# A nanobody against a haloarchaeal thioredoxin

The target is a thioredoxin from Halobacteriales, a member of the family of small proteins that reduce disulfide bonds through a pair of cysteines.

Target sequence: MPVTLKDFYADWCGPCKTQDPIIEELEADYPDVDVEKVNVDEKQEVANEYQVRSLPTLIVENDDGIVERFVGVTQRNDLETALSQAGA

The binder is a nanobody, with this starting sequence: EVQLLESGGGLVQPGGSLRLSCAASGRISSFLALAWFRQAPGKERELVSEISEDGETWYADSVKGRFTISRDNSKNTLYLQMNSLKPEDTAVYYCNAVSYEDGEFKKYWGQGTLVTVSS

Folding the sequences together gives this model.
Amino acid sequence: MPVTLKDFYADWCGPCKTQDPIIEELEADYPDVDVEKVNVDEKQEVANEYQVRSLPTLIVENDDGIVERFVGVTQRNDLETALSQAGA
Amino acid sequence: EVQLLESGGGLVQPGGSLRLSCAASGRISSFLALAWFRQAPGKERELVSEISEDGETWYADSVKGRFTISRDNSKNTLYLQMNSLKPEDTAVYYCNAVSYEDGEFKKYWGQGTLVTVSS
């Protein structure tokens, strides 16, 4: 089952820069997870679809829908738990 | 319509200090994020420091330990205390505010204040 990690960010978001290396390490260790970075200034309609109102927001989803939503800097361990729950 | 006005820039020697201020025409407690950006000659504008609505702060590695962002909601003012200034800190510094209104992230910018660090 395909698993996607959506990373909602913006260039003005300082905590998003803290999140970036965590996502990069995770992506390297989970090559089967589709990591989608969504710049809310460029893709506002996607941000609205997922009801993203603060940054960073991380969403783990699969074909069945959203598995987990995190608001704020989220550590690798919490992301890994959500990825496992989604089937990764 | 929100207006931001920076002040406090100037010429300072290496190792010196400056405090930048950004006065807002609206209540700064209503913004999702407040930030300082800078743009050095010939470089892209970069995020220097940000303070979120809940008071969490963030600093670029190049300024961490030397710069301090703060805000005073009663004065509708954002501050950047810059200590141990280096020639590499020379730039135009911009105040930035972001709100979430009408289903979108709205960004507001000041006109900038010049900081020159020169021996």
């Amino acid at each position: 089952m395909p698993v996607t990690l959506k990373d909602f960010y913006a260039d003005w978001c300082g905590p998003c820069k803290t999140q970036d290396p965590i996502i990069e390490e995770l992506e390297a260790d989970y090559p089967d997870v589709d990591v989608e970075k969504v710049n809310v200034d460029e893709k506002q309609e996607v941000a609205n679809e997922y009801q993203v109102r603060s940054l960073p927001t991380l969403i783990v989803e699969n074909d069945d829908g959203i598995v987990e939503r995190f608001v704020g800097v989220t550590q690798r361990n919490d992301l890994e738990t959500a990825l496992s729950q989604a089937g990764a | 319509e929100v207006q931001l006005l920076e002040s406090g820039g100037g010429l300072v020697q290496p190792g010196g200090s400056l405090r930048l201020s950004c006065a807002a025409s609206g209540r700064i407690s209503s913004f999702l994020a407040l930030a300082w950006f800078r743009q050095a000659p010939g470089k892209e504008r970069e995020l220097v420091s940000e303070i979120s609505e809940d008071g969490e702060t963030w600093y670029a590695d190049s300024v961490k330990g030397r710069f301090t962002i703060s805000r005073d909601n009663s004065k509708n003012t954002l501050y950047l205390q810059m200590n141990s200034l280096k020639p590499e800190d020379t730039a135009v510094y911009y105040c930035n505010a972001v709100s979430y209104e009408d289903g979108e992230f709205k960004k507001y910018w000041g006109q900038g204040t010049l900081v020159t660090v020169s021996s």

Residues are numbered sequentially along each chain, without an antibody numbering scheme. The site combines target loops carrying Asp11 to Cys13, Val40, Asp41 and Val52 to Leu55 with the helical residues Gly14, Pro15, Lys17, Thr18, Gln44, Ala47 and Asn48.

At the start, the binder's Leu32, Ala33, Phe37, Val98, Phe105 and Lys107 gather around the target's Trp12. CDR2 meets the helix beginning at Gly14, while CDR3 reaches toward Asp41, Asn48 and Arg53. All structures and binding effects described here are computed, and none has been measured. Each round edits the best design so far and is compared with it.

## Round 1: A33T

With A33T, in CDR1, predicted binding is stronger. The binder's Ala33 packs against the target's Trp12, whereas the larger, branched threonine makes no steady contact with the target in this model. The contacts therefore do not explain the gain. Thr33 is carried forward.

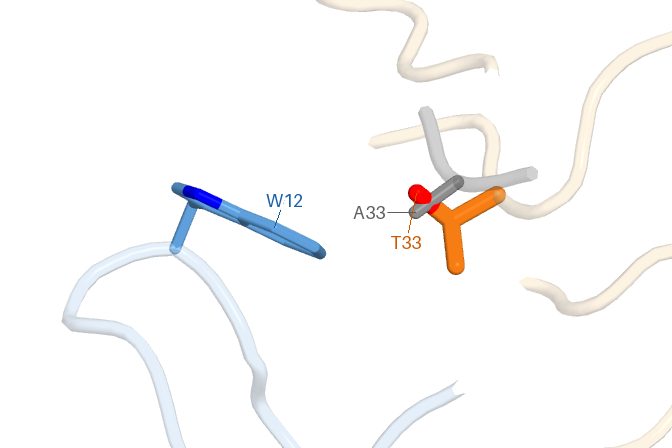
A33T beside Trp12, with the old side chain in gray, the new one in orange and the target in blue. The close-ups each come from a single predicted structure, whose polar contacts are dashed; a bond that most other predictions lack is treated as absent in the text.

## Round 2: K107R

K107R, in CDR3, makes predicted affinity fall sharply. Lys107 lies against the target's Trp12 and forms a salt bridge with its Asp41. Arginine still touches the ring but loses the bridge, and the binder's Leu47 leaves the target's Lys17. Since the charge is unchanged, the likely difficulty is placing the longer, broader side chain where it can meet Asp41. Lys107 stays.

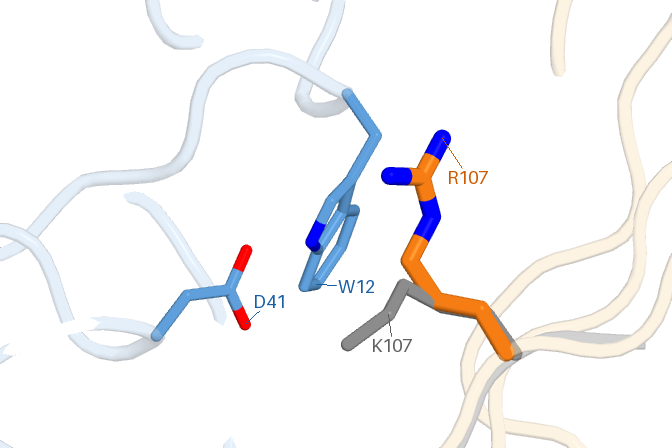
K107R with the target's Trp12 and Asp41.

## Round 3: K107Q

Predicted affinity rises with K107Q. Glutamine keeps the packing on the target's Trp12 and replaces the salt bridge to Asp41 with a hydrogen bond. Elsewhere, the binder's Thr33 settles against Trp12, Glu50 packs on Gly14, and the backbone of Phe105 hydrogen-bonds to Gln44.

Taken together, lysine, arginine and glutamine suggest that a well-placed polar contact with Asp41 matters more here than positive charge. Gln107 joins the best design so far.

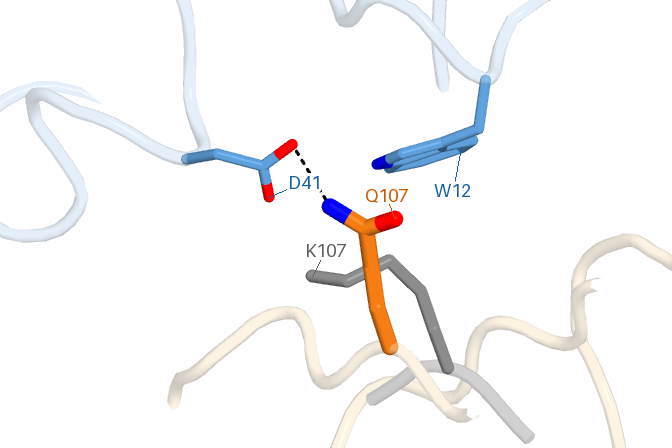
K107Q with the target's Trp12 and Asp41.

## Round 4: V98F

V98F, in CDR3, leaves predicted binding much weaker. Val98 packs on the target's Trp12, but with phenylalanine the model finds no reliable placement for the binder, so there are no new contacts to interpret. Plausibly, a compact side chain leaves room for the tryptophan that a benzyl group would occupy. Val98 is retained.

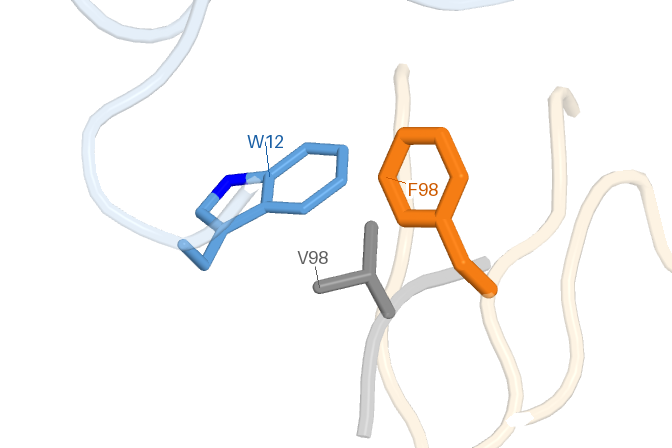
V98F beside the target's Trp12.

## Round 5: E101R/F105Y

The CDR3 pair E101R/F105Y gives stronger predicted binding. Position 101 has no steady target contact with either charge. Tyr105 preserves phenylalanine's packing on the target's Trp12, Val40 and Arg53 and its backbone hydrogen bond to Gln44. It also packs on Gln44 and hydrogen-bonds to the backbone of Val52 and Arg53, as an added hydroxyl allows.

Around it, the binder's Leu32 now touches the target's Arg53, and the binder's Glu53 forms a salt bridge with that arginine. Tyr100 trades its hydrogen bond to Asn48 for one to the Val52 backbone, while Glu50 and Glu104 lose their packing on Gly14 and Gln44, respectively. This round cannot divide the credit between the edits, and both are carried forward.

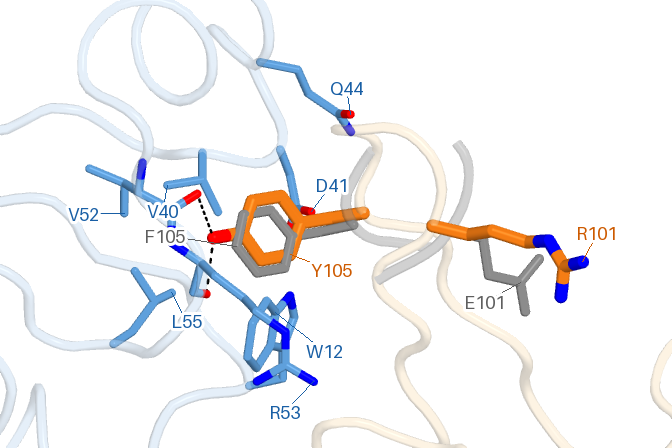
E101R/F105Y with the target's Trp12, Val40, Asp41, Gln44, Val52, Arg53 and Leu55.

## Round 6: Y100F

Y100F leaves predicted affinity about the same. This CDR3 ring still packs on the target's Arg53, but without the hydroxyl its hydrogen bond to the Val52 backbone disappears. That bond appears dispensable, perhaps because it only just repays the cost of taking the polar groups away from water. The design keeps Tyr100.

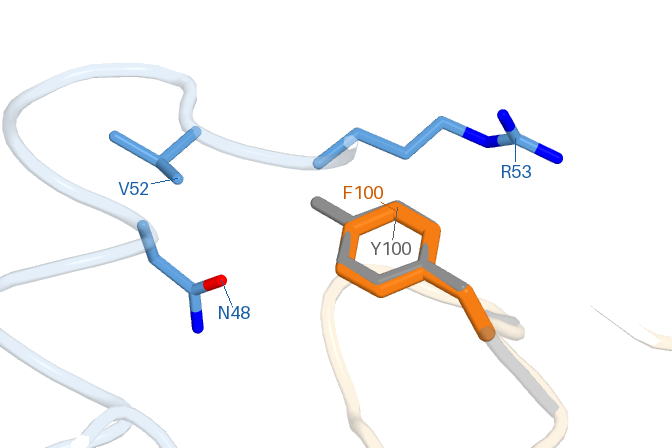
Y100F with the target's Asn48, Val52 and Arg53.

## Round 7: D102S

After D102S, predicted binding is essentially unchanged. Neither aspartate nor serine at this CDR3 position has a steady contact with the target, which fits the indifference to losing a negative charge. Asp102 remains.

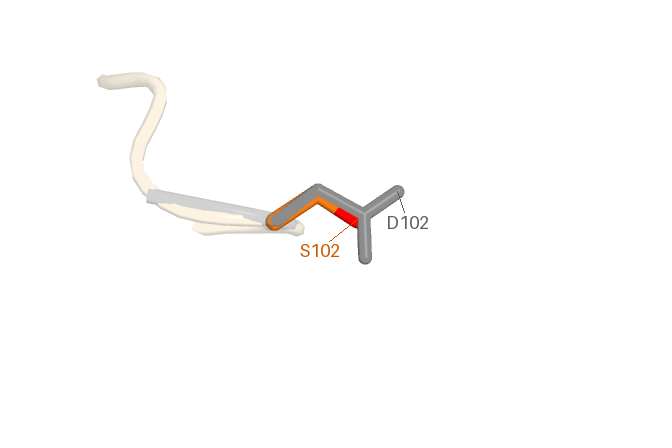
D102S, with no target residue near enough to be drawn.

## Round 8: E56D

E56D, in CDR2, has no appreciable effect on predicted affinity. The edit shortens an acidic side chain while preserving its charge, and neither version engages the target steadily. Glu56 is kept.

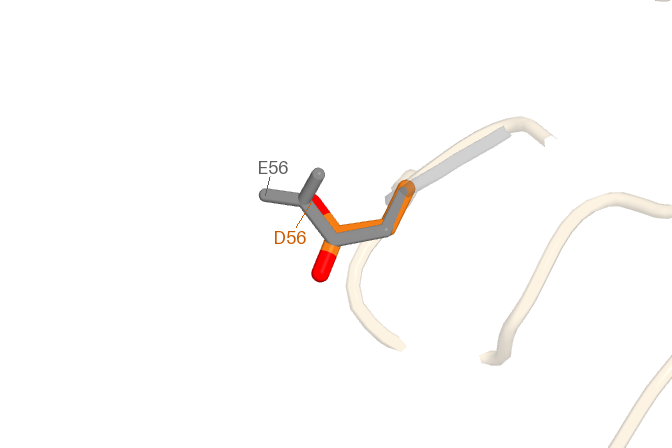
E56D, with no target residue close enough to appear.

## Round 9: L32N/E53D

Predicted affinity falls steeply with L32N/E53D. In CDR1, Leu32 packs on the target's Trp12 and Arg53, and in CDR2, Glu53 forms the salt bridge to Arg53. Neither replacement holds a steady target contact. The binder's Tyr100 and Tyr105 also lose their hydrogen bonds to the Val52 backbone, and Tyr105 stops packing on Gln44.

A new bond from Tyr105 to the Ser54 backbone and renewed packing of Glu50 on Gly14 do not compensate. Lost hydrophobic surface, the acid's shorter reach or both could be responsible. Neither edit is adopted.

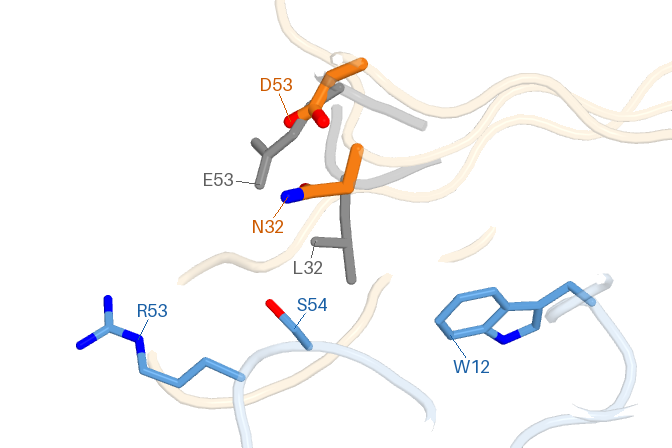
L32N/E53D with the target's Trp12, Arg53 and Ser54.

## Round 10: G103S

With G103S, predicted binding holds roughly steady. This CDR3 residue hydrogen-bonds to the target's Asn48 through its own backbone, and serine does the same. A small side chain seems to fit without adding anything useful, so Gly103 stays.

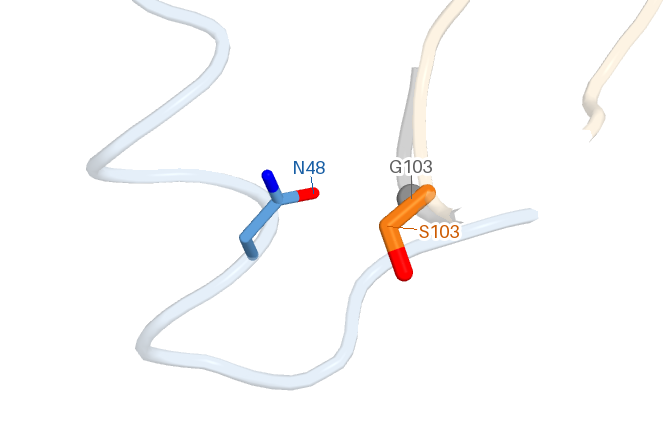
G103S beside the target's Asn48.

## Round 11: L32N

L32N alone makes predicted binding much weaker. Asparagine hydrogen-bonds to the backbone of the target's Arg53 but gives up leucine's packing on Trp12 and Arg53. The binder's Tyr100 switches from Val52 back to Asn48, and Tyr105 loses its packing on Gln44.

This edit is thus sufficient for a large loss, which leaves the effect of E53D in round 9 unresolved. A new hydrogen bond is apparently a poor exchange for nonpolar cover beside the tryptophan. Leu32 is retained.

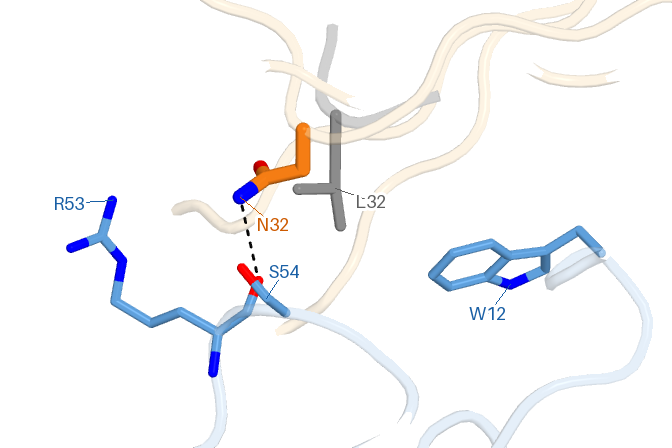
L32N with the target's Trp12, Arg53 and Ser54.

## Round 12: L32M/V98L

Under L32M/V98L, predicted affinity drops far below that of the best design so far. Both original residues pack on the target's Trp12, with Leu32 also touching Arg53, and the edited binder has no dependable modelled position. The replacements are both hydrophobic, so shape probably matters as well. Crowding at position 98 would agree with V98F, but the methionine cannot be judged separately. Both edits are discarded.

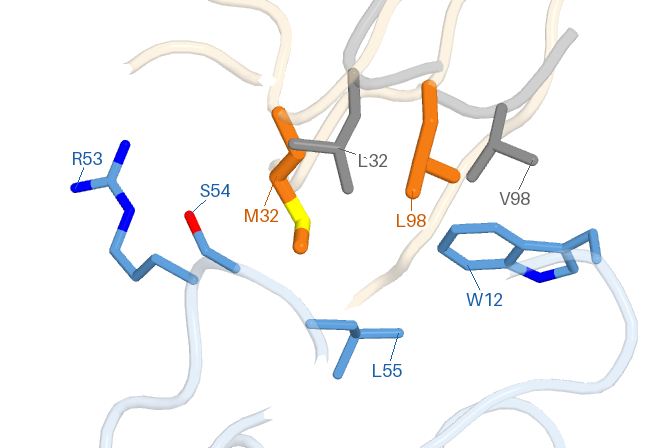
L32M/V98L with the target's Trp12, Arg53, Ser54 and Leu55.

## Round 13: E53Y/E104S

E53Y/E104S weakens predicted binding. The binder's Glu53 loses its salt bridge to the target's Arg53, and the tyrosine in its place only grazes Ser54. Leu32 also comes away from Arg53. In CDR3, position 104 just brushes Gln44 as either glutamate or serine. The missing salt bridge is the more evident explanation, although the edits are not tested apart. Both glutamates stay.

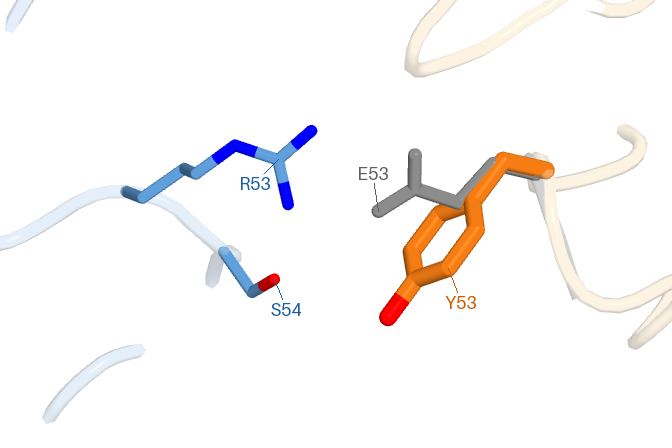
E53Y with the target's Arg53 and Ser54.

## Round 14: T33D/Y105W

For T33D/Y105W, predicted binding is far weaker. Asp33 still touches the target's Trp12. Trp105 keeps tyrosine's packing partners and its backbone bond to Gln44, but loses the hydrogen bonds to the Val52 and Arg53 backbone. The binder's Leu32 leaves both Trp12 and Arg53, and the Glu53 salt bridge breaks, while the framework residues Phe37 and Leu47 gain contacts with Asp11 and Trp12, respectively.

The larger ring may shift the binder, and a carboxylate against Trp12 may be costly to bury. Neither cause is isolated, and neither edit is kept.

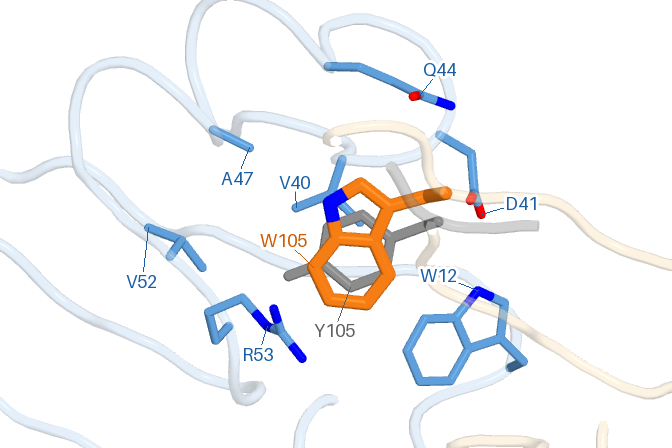
Y105W with the target's Trp12, Val40, Asp41, Gln44, Ala47, Val52 and Arg53.

## Round 15: T33S

T33S leaves predicted affinity much as it was. Serine packs on the target's Trp12 as threonine does, while the binder's Glu50 gains a contact with Cys13 and Leu32 loses its contact with Arg53. Threonine's methyl group seems unnecessary, as does that particular contact of Leu32. Thr33 remains in place.

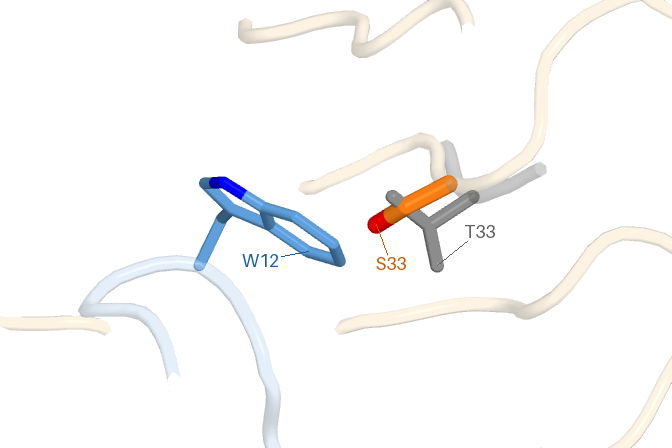
T33S beside the target's Trp12.

## Round 16: Y100Q/G103I

With Y100Q/G103I, predicted affinity falls by a wide margin. Gln100 hydrogen-bonds to the backbone of the target's Arg53, replacing tyrosine's packing on that residue and its bond to Val52. Ile103 packs on Asn48 and Arg53 but loses the backbone hydrogen bond to Asn48. The binder's Leu32 and Glu53 both disengage from Arg53, and Tyr105 loses its backbone bond to Gln44.

Phenylalanine at 100 and serine at 103 are each tolerated, so the likely problem is removing the ring, forcing a bulky branched residue into the loop, or both. The pair is set aside.

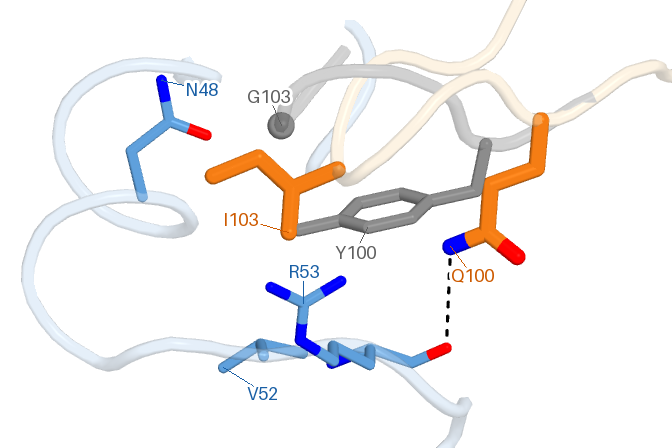
Y100Q/G103I with the target's Asn48, Val52 and Arg53.

## Round 17: Y105F

Y105F, made with Arg101 still present, gives weaker predicted binding. Phenylalanine keeps the packing on the target's Trp12, Val40 and Arg53 and the backbone bond to Gln44. It loses the packing on Gln44, which Glu104 takes up, and the hydrogen bonds to the Val52 and Arg53 backbone. The binder's Leu32 and Glu53 let go of Arg53, and Tyr100 lets go of Val52.

This reversal isolates the hydroxyl, which appears to steady the surrounding contacts as well as making its own. Whether Arg101 contributes remains unknown. Tyr105 stays.

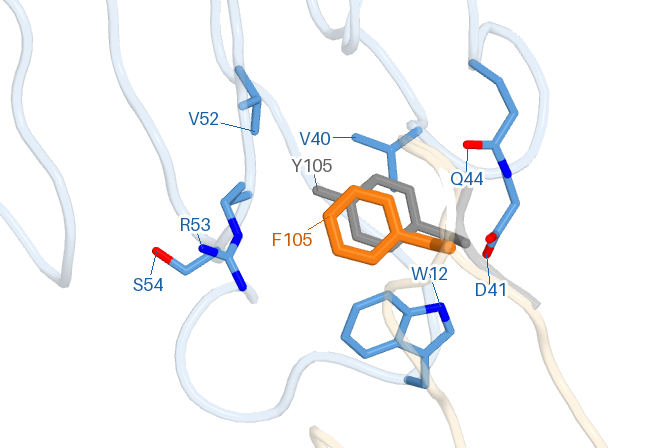
Y105F with the target's Trp12, Val40, Asp41, Gln44, Val52, Arg53 and Ser54.

## The resulting design

The best design overall is the one from round 5, carrying A33T/E101R/F105Y/K107Q. Its predicted binding is much stronger than that of the starting nanobody, and its interface is modelled with confidence.

Final sequence: EVQLLESGGGLVQPGGSLRLSCAASGRISSFLTLAWFRQAPGKERELVSEISEDGETWYADSVKGRFTISRDNSKNTLYLQMNSLKPEDTAVYYCNAVSYRDGEYKQYWGQGTLVTVSS

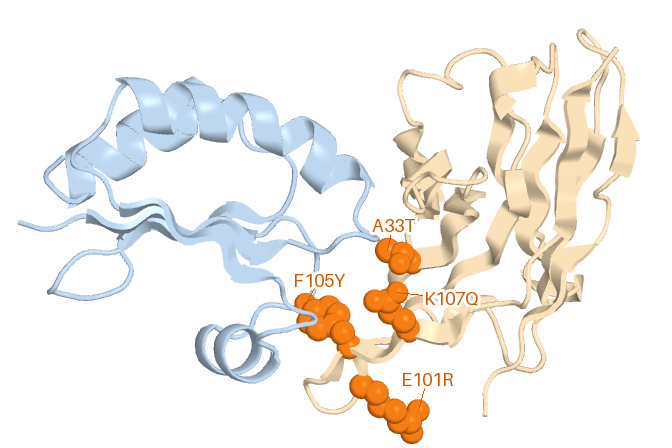
The final complex, with the target in pale blue, the binder in pale orange and the side chains that differ from the start as orange spheres.

## What this target wants from a binder

The predictions favor a close-fitting enclosure for the target's Trp12, with leucine at binder position 32, compact valine at 98 and a small hydroxyl-bearing residue at 33. At 107 they favor glutamine, which touches the ring and hydrogen-bonds to Asp41. The binder's Phe37 on Trp12, Leu47 on Lys17, and Glu50 and Trp58 along the Gly14 helix also belong to the interface, but are untested by edits.

Along the target's Val52 and Arg53, the predictions favor tyrosine at binder position 105, whose ring packs while its hydroxyl reaches the backbone. Less directly, they support an aromatic ring at 100, a glutamate at 53 to pair with the target's arginine, and a small residue at 103 whose backbone can meet Asn48. Modest edits at 56 and 102, which lack steady contacts, make little difference.

The clearest things to avoid are asparagine at 32, a bulky ring at 98, arginine at 107 and removal of the hydroxyl at 105. Tryptophan at 105, aspartate at 33 and isoleucine at 103 are suspect, though each is seen only alongside another edit. Throughout, the predictions favor polar contacts that preserve the packing around Trp12.